The nanobody covered a patch of enamine/imine deaminase made up of a helix end, the turn and short helix that follow it, and the nearby C-terminal tail.

Target: MSQSNIQYPQDENTPTSHLPFSPCAVVGNLVFVSGQASVDASGKIIGDSFEGEFRRSIENLRAVLKTAGCDLQNIVQTRNYVRDDADLAEYNKLYAEYFQNPLPTRTTITNCLPSTIRYEVECIAVLPEAD

Starting nanobody: QVKLEESGGGSVQAGGSLRLSCAASGHTDDALIGGWFRQVPGKEREGVARIVTGSGVTWYADSVRDRFTISQDNAKNTVYLQMNSLKLEDTAIYYCTLIYSDPRNRNSNLRVWGQGTQVTVSS

Here is the predicted structure of the unmutated complex.
């Protein structure tokens, strides 16, 4: 029997959630990562300035990527959710600290998050060079 | 920055077993994938086994599947290769390798290699 090479890695370093989703899925060399937001290890929302929430969300994204054996430089696409239009300039400035050339493909959507979170990010990555 | 040290190589008769160890030192916090390659002189280096440091997910070359087992002890920053049912064709220099994120180079992961340890299987 041929099960597709699909894995759902996780470890104690990724935030837990009571909601019905996997943190990531690995299909062959492709990694699909669920939206990450400003939460602590138990999945509790940690409100902060936009910068604080952005940085926490990215570190949570990194934690999930590491369970699959990759990190930010392996991302080929990000999808970004920014609650308030007023934060777009700061979002772009912070984003450039974490992503450098060659840049991943990117979508940004505004006005799509509940009042309790300012930023959320999901991504698709490709595992580091295989054999 | 990250340094790897292999041990456990040597000579063994066909059908025997060896266990290789690879200890990592330096800035290992960003380790992603540990693994083993081997090289027969005059041939290209080939992948043998790998393990994702975070989740423990593994991969094996077809030639060693079911005979070799890769494992890790993250508290000791060490990756192991248990080699059972060794065959003459397993004779090679075995290199451990680590892929890690370098905070100073966000555009690529870095790969480091150990010095190599000889495994010789005799009839």
């Amino acid at each position: 029997m041929s099960q597709s090479n699909i894995q759902y890695p996780q470890d104690e370093n990724t935030p837990t959630s009571h909601l019905p989703f996997s943190p990531c899925a690995v299909v062959g060399n492709l990694v699909f990562v669920s939206g990450q937001a400003s939460v602590d290890a138990s999945g509790k929302i940690i409100g902060d300035s936009f910068e604080g929430e952005f940085r926490r969300s990215i570190e949570n994204l990194r934690a999930v990527l590491k369970t699959a054996g990759c990190d930010l430089q392996n991302i080929v696409q990000t999808r970004n959710y920014v609650r308030d239009d007023a934060d777009l300039a700061e979002y772009n400035k912070l984003y450039a600290e974490y992503f450098q050339n060659p840049l991943p493909t990117r979508t940004t959507i505004t006005n799509c998050l509940p009042s309790t979170i300012r930023y959320e990010v999901e991504c698709i990555a490709v595992l580091p060079e295989a054999d | 920055q990250v340094k790897l040290e292999e041990s456990g190589g040597g000579s063994v008769q066909a059908g025997g077993s060896l266990r290789l160890s690879c200890a990592a030192s330096g800035h290992t916090d960003d380790a992603l994938i540990g693994g083993w390659f081997r090289q027969v002189p005059g041939k290209e280096r080939e992948g043998v086994a790998r393990i994702v440091t975070g989740s423990g997910v593994t991969w094996y070359a077809d030639s060693v599947r079911d005979r070799f087992t890769i494992s890790q002890d993250n508290a000791k920053n060490t990756v192991y290769l248990q080699m059972n049912s060794l065959k003459l064709e397993d004779t090679a220099i075995y290199y451990c390798t680590l892929i890690y994120s370098d905070p100073r180079n966000r555009n690529s992961n870095l790969r480091v290699w150990g010095q190599g340890t000889q495994v010789t299987v005799s009839s």

Numbering is sequential along each chain, not Kabat or IMGT. Binder CDR1 and CDR2 lay over target Lys66 to Asp71, while CDR3 reached Gln73, Asn74, Gln100 and Pro128. All structures and binding outcomes here are computed predictions, with no measurements behind them. Each mutant was compared with the template, the best design up to that point.

## Mutant 1: CDR3

Arg106Asn with Arg111Ile was predicted to bind more tightly, and became the template. Asn106 kept the arginine's packing against target Gln100 and added a hydrogen bond. Arg111 had only grazed target Glu129, whereas Ile111 packed on Ala130, joined by binder Thr97 and Ile99. A nonpolar side chain plausibly suited that alanine, though either mutation could have contributed.

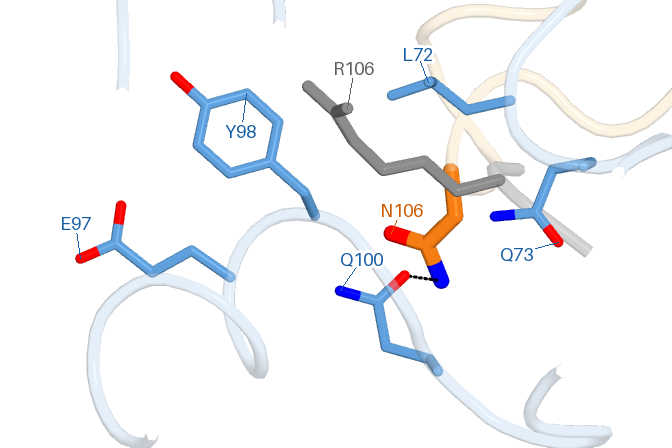
Arg106Asn near target Glu97, Tyr98 and Gln100, with the old side chain gray, the new one orange and target residues blue. Each close-up shows one of several predicted models, with close polar atoms joined by dashes; the description keeps to bonds found in a majority of the models.

## Mutant 2: CDR1 and CDR3

Leu32Tyr with Asn106Leu was predicted to be severely damaging, leaving no reliable binding mode. Binder Leu32 had rested on target Gly69 and Cys70, where a ring may fit poorly. Leucine at 106 could not supply the side-chain hydrogen bond to target Gln100.

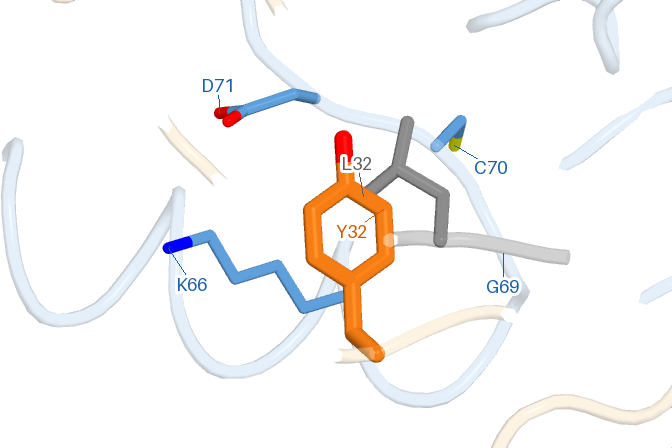
Leu32Tyr beside target Gly69, Cys70 and Asp71.

## Mutant 3: CDR2 and CDR3

With Ser55Thr and Asn109Asp, computed binding fell steeply and the placement became uncertain. Binder Ser55 had hydrogen-bonded to the backbone of target Thr67, and Asn109 to target Asn74. Threonine's extra methyl might crowd the first site, while aspartate lacks the amide donor of asparagine.

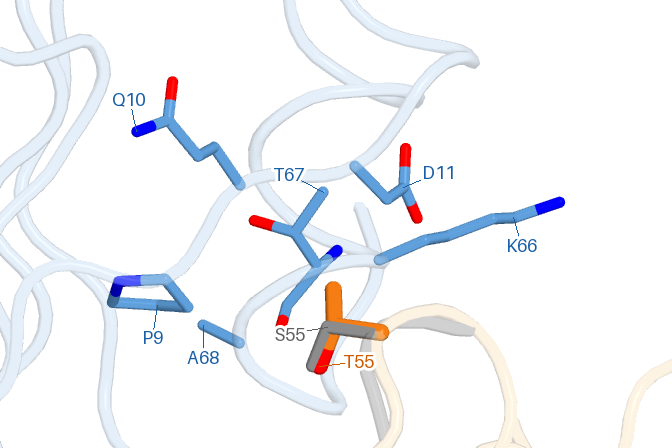
Ser55Thr, laid onto the template's pose, near target Asp11 and Thr67.

## Mutant 4: CDR3

Ser101Glu with Asn109Thr was expected to reduce affinity greatly, and gave no trustworthy complex. Binder Ser101 had hydrogen-bonded to target Asp71, which would probably repel a glutamate. The shorter Thr109 may not have reached target Asn74.

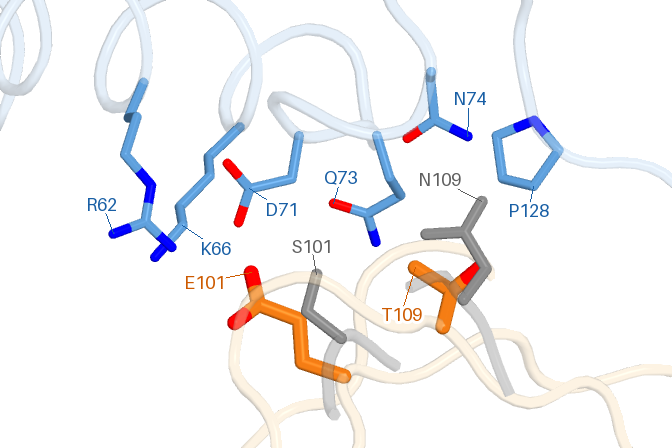
Ser101Glu and Asn109Thr among target Asp71, Gln73, Asn74 and Pro128.

## Mutant 5: CDR1 and CDR3

Ile33Leu with the reversion Asn106Arg was predicted to be neutral, so the template stayed. Leu33 packed on target Gly69 and Pro128 as isoleucine had. Arg106 lost the Gln100 contacts and approached the like charge of target Arg62. A new backbone hydrogen bond from binder Ser108 to target Gln73 may have offset this and some lost packing elsewhere.

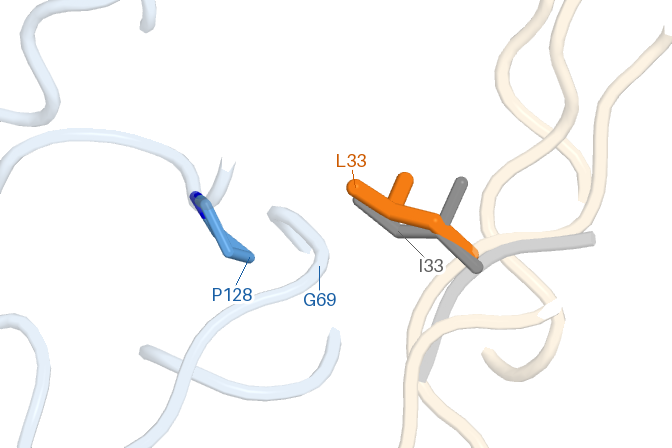
Ile33Leu against target Gly69 and Pro128.

## Mutant 6: CDR3

Ile99Met with Asn109Met was predicted to bind far more weakly, and could not be placed with confidence. Binder Ile99 had packed along target Pro128 to Ala130, a fit that flexible methionine may not reproduce. Met109 also removed the amide that had bonded to target Asn74.

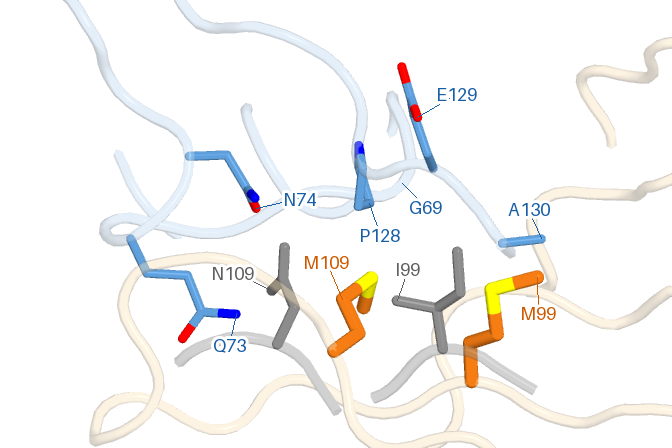
Ile99Met and Asn109Met near target Asn74, Pro128, Glu129 and Ala130.

## Mutant 7: CDR1 and CDR3

Leu32Phe with Ser101Arg sent computed binding sharply down, with no dependable orientation. Arginine could in principle pair with target Asp71, but may be too long to replace serine's close hydrogen bond. Phe32 again brought a ring to the target's Gly69 turn.

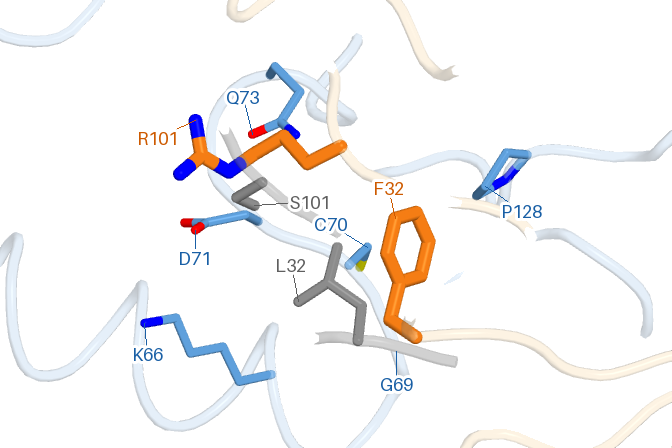
Leu32Phe and Ser101Arg around target Gly69, Cys70 and Asp71.

## Mutant 8: CDR1 and CDR2

Leu32Phe with Thr58Arg was predicted to be strongly deleterious, and its docking was unresolved. Binder Thr58 had only brushed target Gln7, so suspicion fell more on disturbed packing at Gly69 and Cys70, although Phe32 was never tested alone.

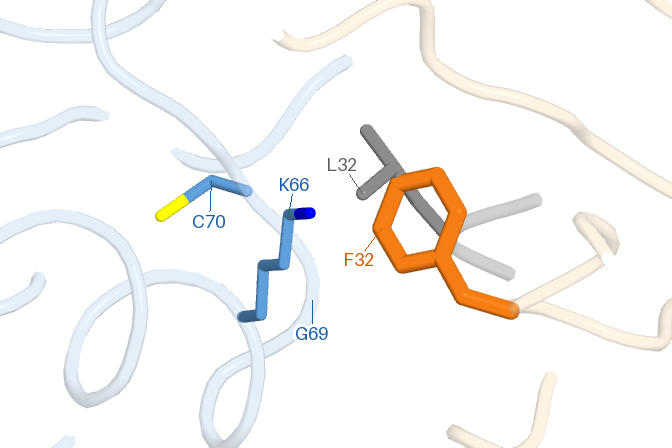
Leu32Phe near target Lys66, Gly69 and Cys70.

## Mutant 9: CDR2 and CDR3

A large loss of affinity was expected for Gly54Pro with Ile111Gly, which yielded no convincing complex. Binder Gly54 had scarcely contacted target Asp11, but proline could have distorted the CDR2 backbone. Gly111 removed the side chain that had packed on target Ala130.

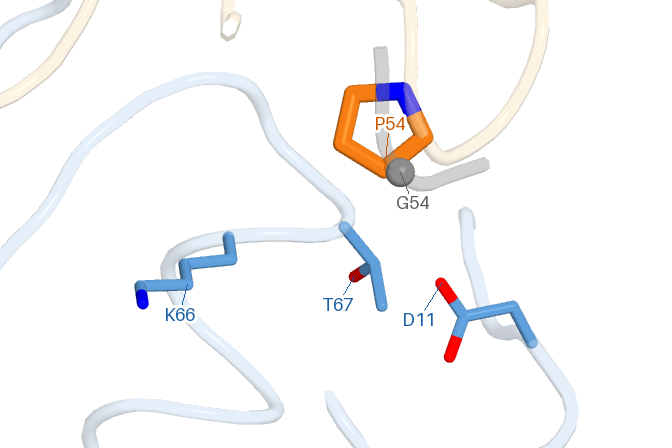
Gly54Pro near target Asp11, Lys66 and Thr67.

## Mutant 10: CDR2 and CDR3

Ser55Asn with Asn109His was predicted to be highly damaging, its position on the target uncertain. Both new residues can hydrogen-bond, so the original bonds to target Thr67 and Asn74 perhaps depended on precise size and geometry. Every mutant altering Asn109 had fared badly, always alongside a second mutation.

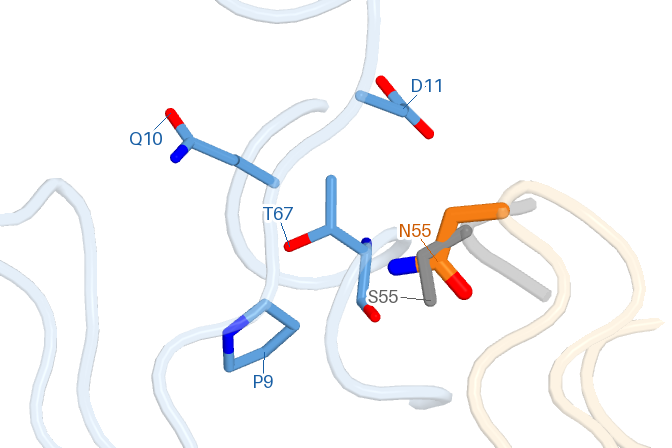
Ser55Asn, laid onto the template's pose, beside target Gln10, Asp11 and Thr67.

## Mutant 11: CDR1 and CDR3

Leu32His with Ser108His was predicted to bind much more weakly, without a credible docking. Binder Ser108 had made little contact with target Gln73. Histidine, like tyrosine and phenylalanine, put a flat ring at 32, suggesting that the target's Gly69 turn preferred an aliphatic shape.

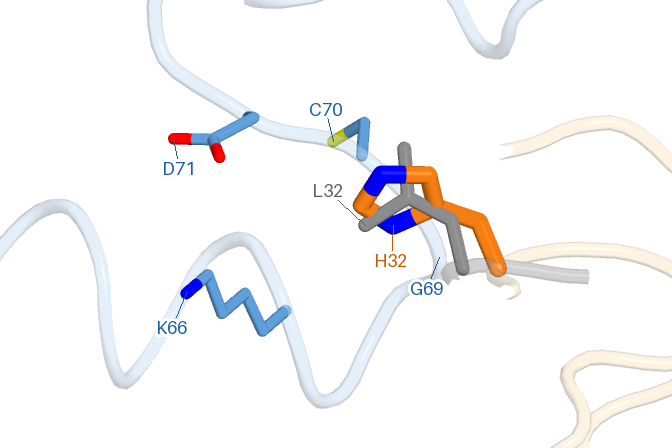
Leu32His beside target Gly69, Cys70 and Asp71.

## Mutant 12: CDR2 and CDR3

Gly54Arg with Asn107Gly was expected to enhance affinity greatly, and became the template. Where glycine had offered almost nothing, Arg54 formed a salt bridge with target Asp11 and packed on Lys66 despite their like charges. Asn107 had been peripheral, but Gly107 hydrogen-bonded through its backbone to target Gln73, perhaps because the loop could settle closer. Binder Asp30 regained its starting salt bridge to Lys66, while Asn106 lost its bond to Gln100.

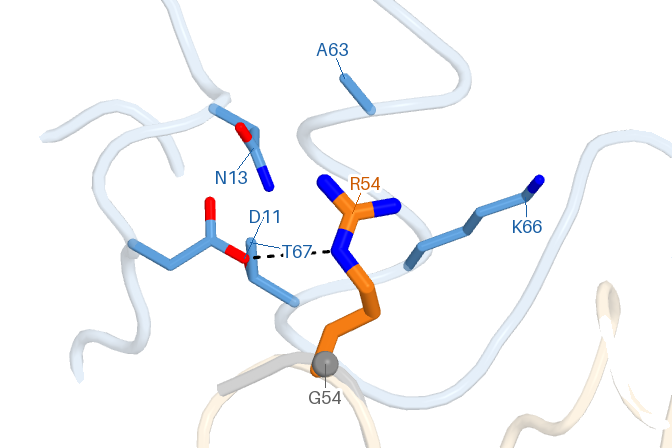
Gly54Arg with target Asp11, Lys66 and Thr67.

## Mutant 13: CDR3

Computed binding went up with Pro103Glu and Asn105Gly, and both were carried forward. Neither original residue had touched the target consistently. Glu103 now hydrogen-bonded to target Arg62 through its backbone, and Gly105 made main-chain bonds with target Leu72 and Gln73, so backbone freedom may have mattered more than charge. Binder Asn106 bonded to the backbone of target Tyr98, and the Asp30 salt bridge disappeared.

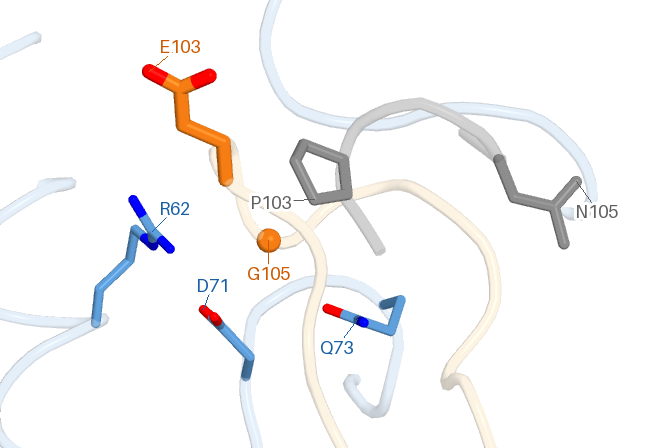
Pro103Glu and Asn105Gly, with the old binder laid onto the new pose, near target Arg62, Asp71 and Gln73.

## Mutant 14: CDR2 and CDR3

Trp59Phe with Arg104Gln left predicted binding essentially unchanged, and was not kept. Phe59 packed on target Val26 and Leu127, where tryptophan had no stable contact, and Gln104 remained marginal, like the arginine. The added packing may have been cancelled as binder Ser101 lost a bond to target Gln73 and Asn109 left Pro128.

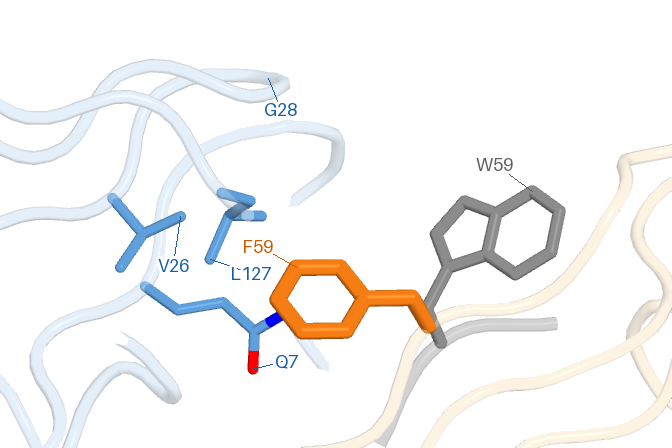
Trp59Phe near target Val26 and Leu127.

## Mutant 15: CDR3

Tyr100Leu with Arg104Gln was predicted to be beneficial, and became the template. Local contacts did not explain it: neither residue at 100 engaged the target steadily, and 104 still only skimmed target Arg62 and Leu72. The effect may have been indirect, since binder Arg45 gained a salt bridge to target Asp131, and the backbone of binder Asp102 bonded to Arg62.

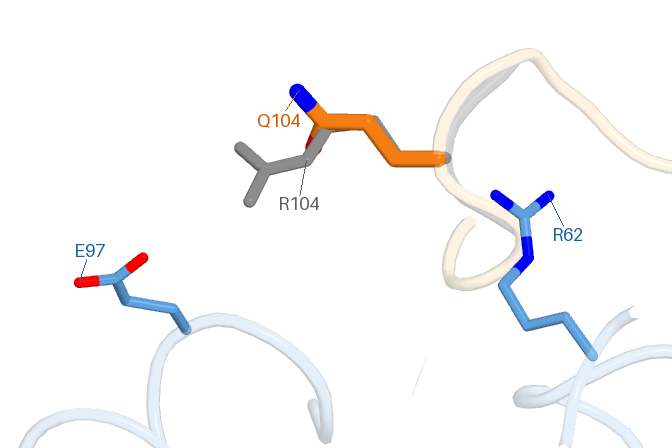
Arg104Gln near target Arg62 and Glu97.

## What the target favored

Mutant 15 was the best overall, with a confidently modelled interface and far tighter predicted binding than the start. It carried Gly54Arg, Tyr100Leu, Pro103Glu, Arg104Gln, Asn105Gly, Arg106Asn, Asn107Gly and Arg111Ile.

Final nanobody: QVKLEESGGGSVQAGGSLRLSCAASGHTDDALIGGWFRQVPGKEREGVARIVTRSGVTWYADSVRDRFTISQDNAKNTVYLQMNSLKLEDTAIYYCTLILSDEQGNGSNLIVWGQGTQVTVSS

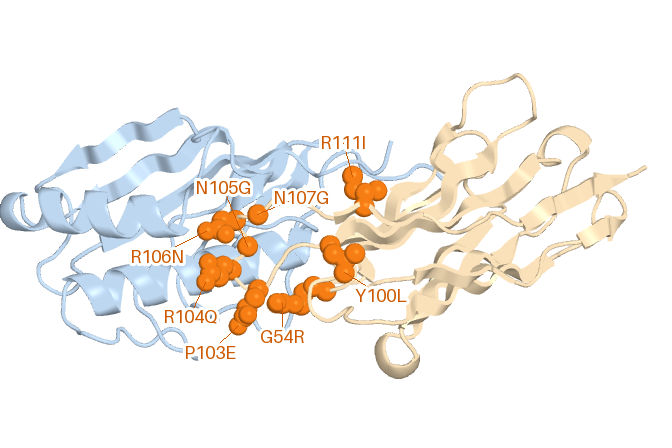
The final complex, with the target pale blue, the binder pale orange and side chains that differ from the start as orange spheres.

The predictions favored aliphatic binder residues at 32 and 33 over the target's Gly69 turn, and at 99 and 111 along its tail. Small polar side chains suited the hydrogen-bonding sites: Ser55 at target Thr67, Ser101 at Asp71 and Gln73, and Asn109 at Asn74. Binder Arg54 and Arg45 complemented target Asp11 and Asp131, while glycines at 105 and 107 accompanied close backbone bonding around target Gln73.

The models argued against rings at binder position 32, proline at 54, glycine at 111, methionine at 99, and replacing Ser55, Ser101 or Asn109. Because mutations always came in pairs, each of these preferences remains an inference.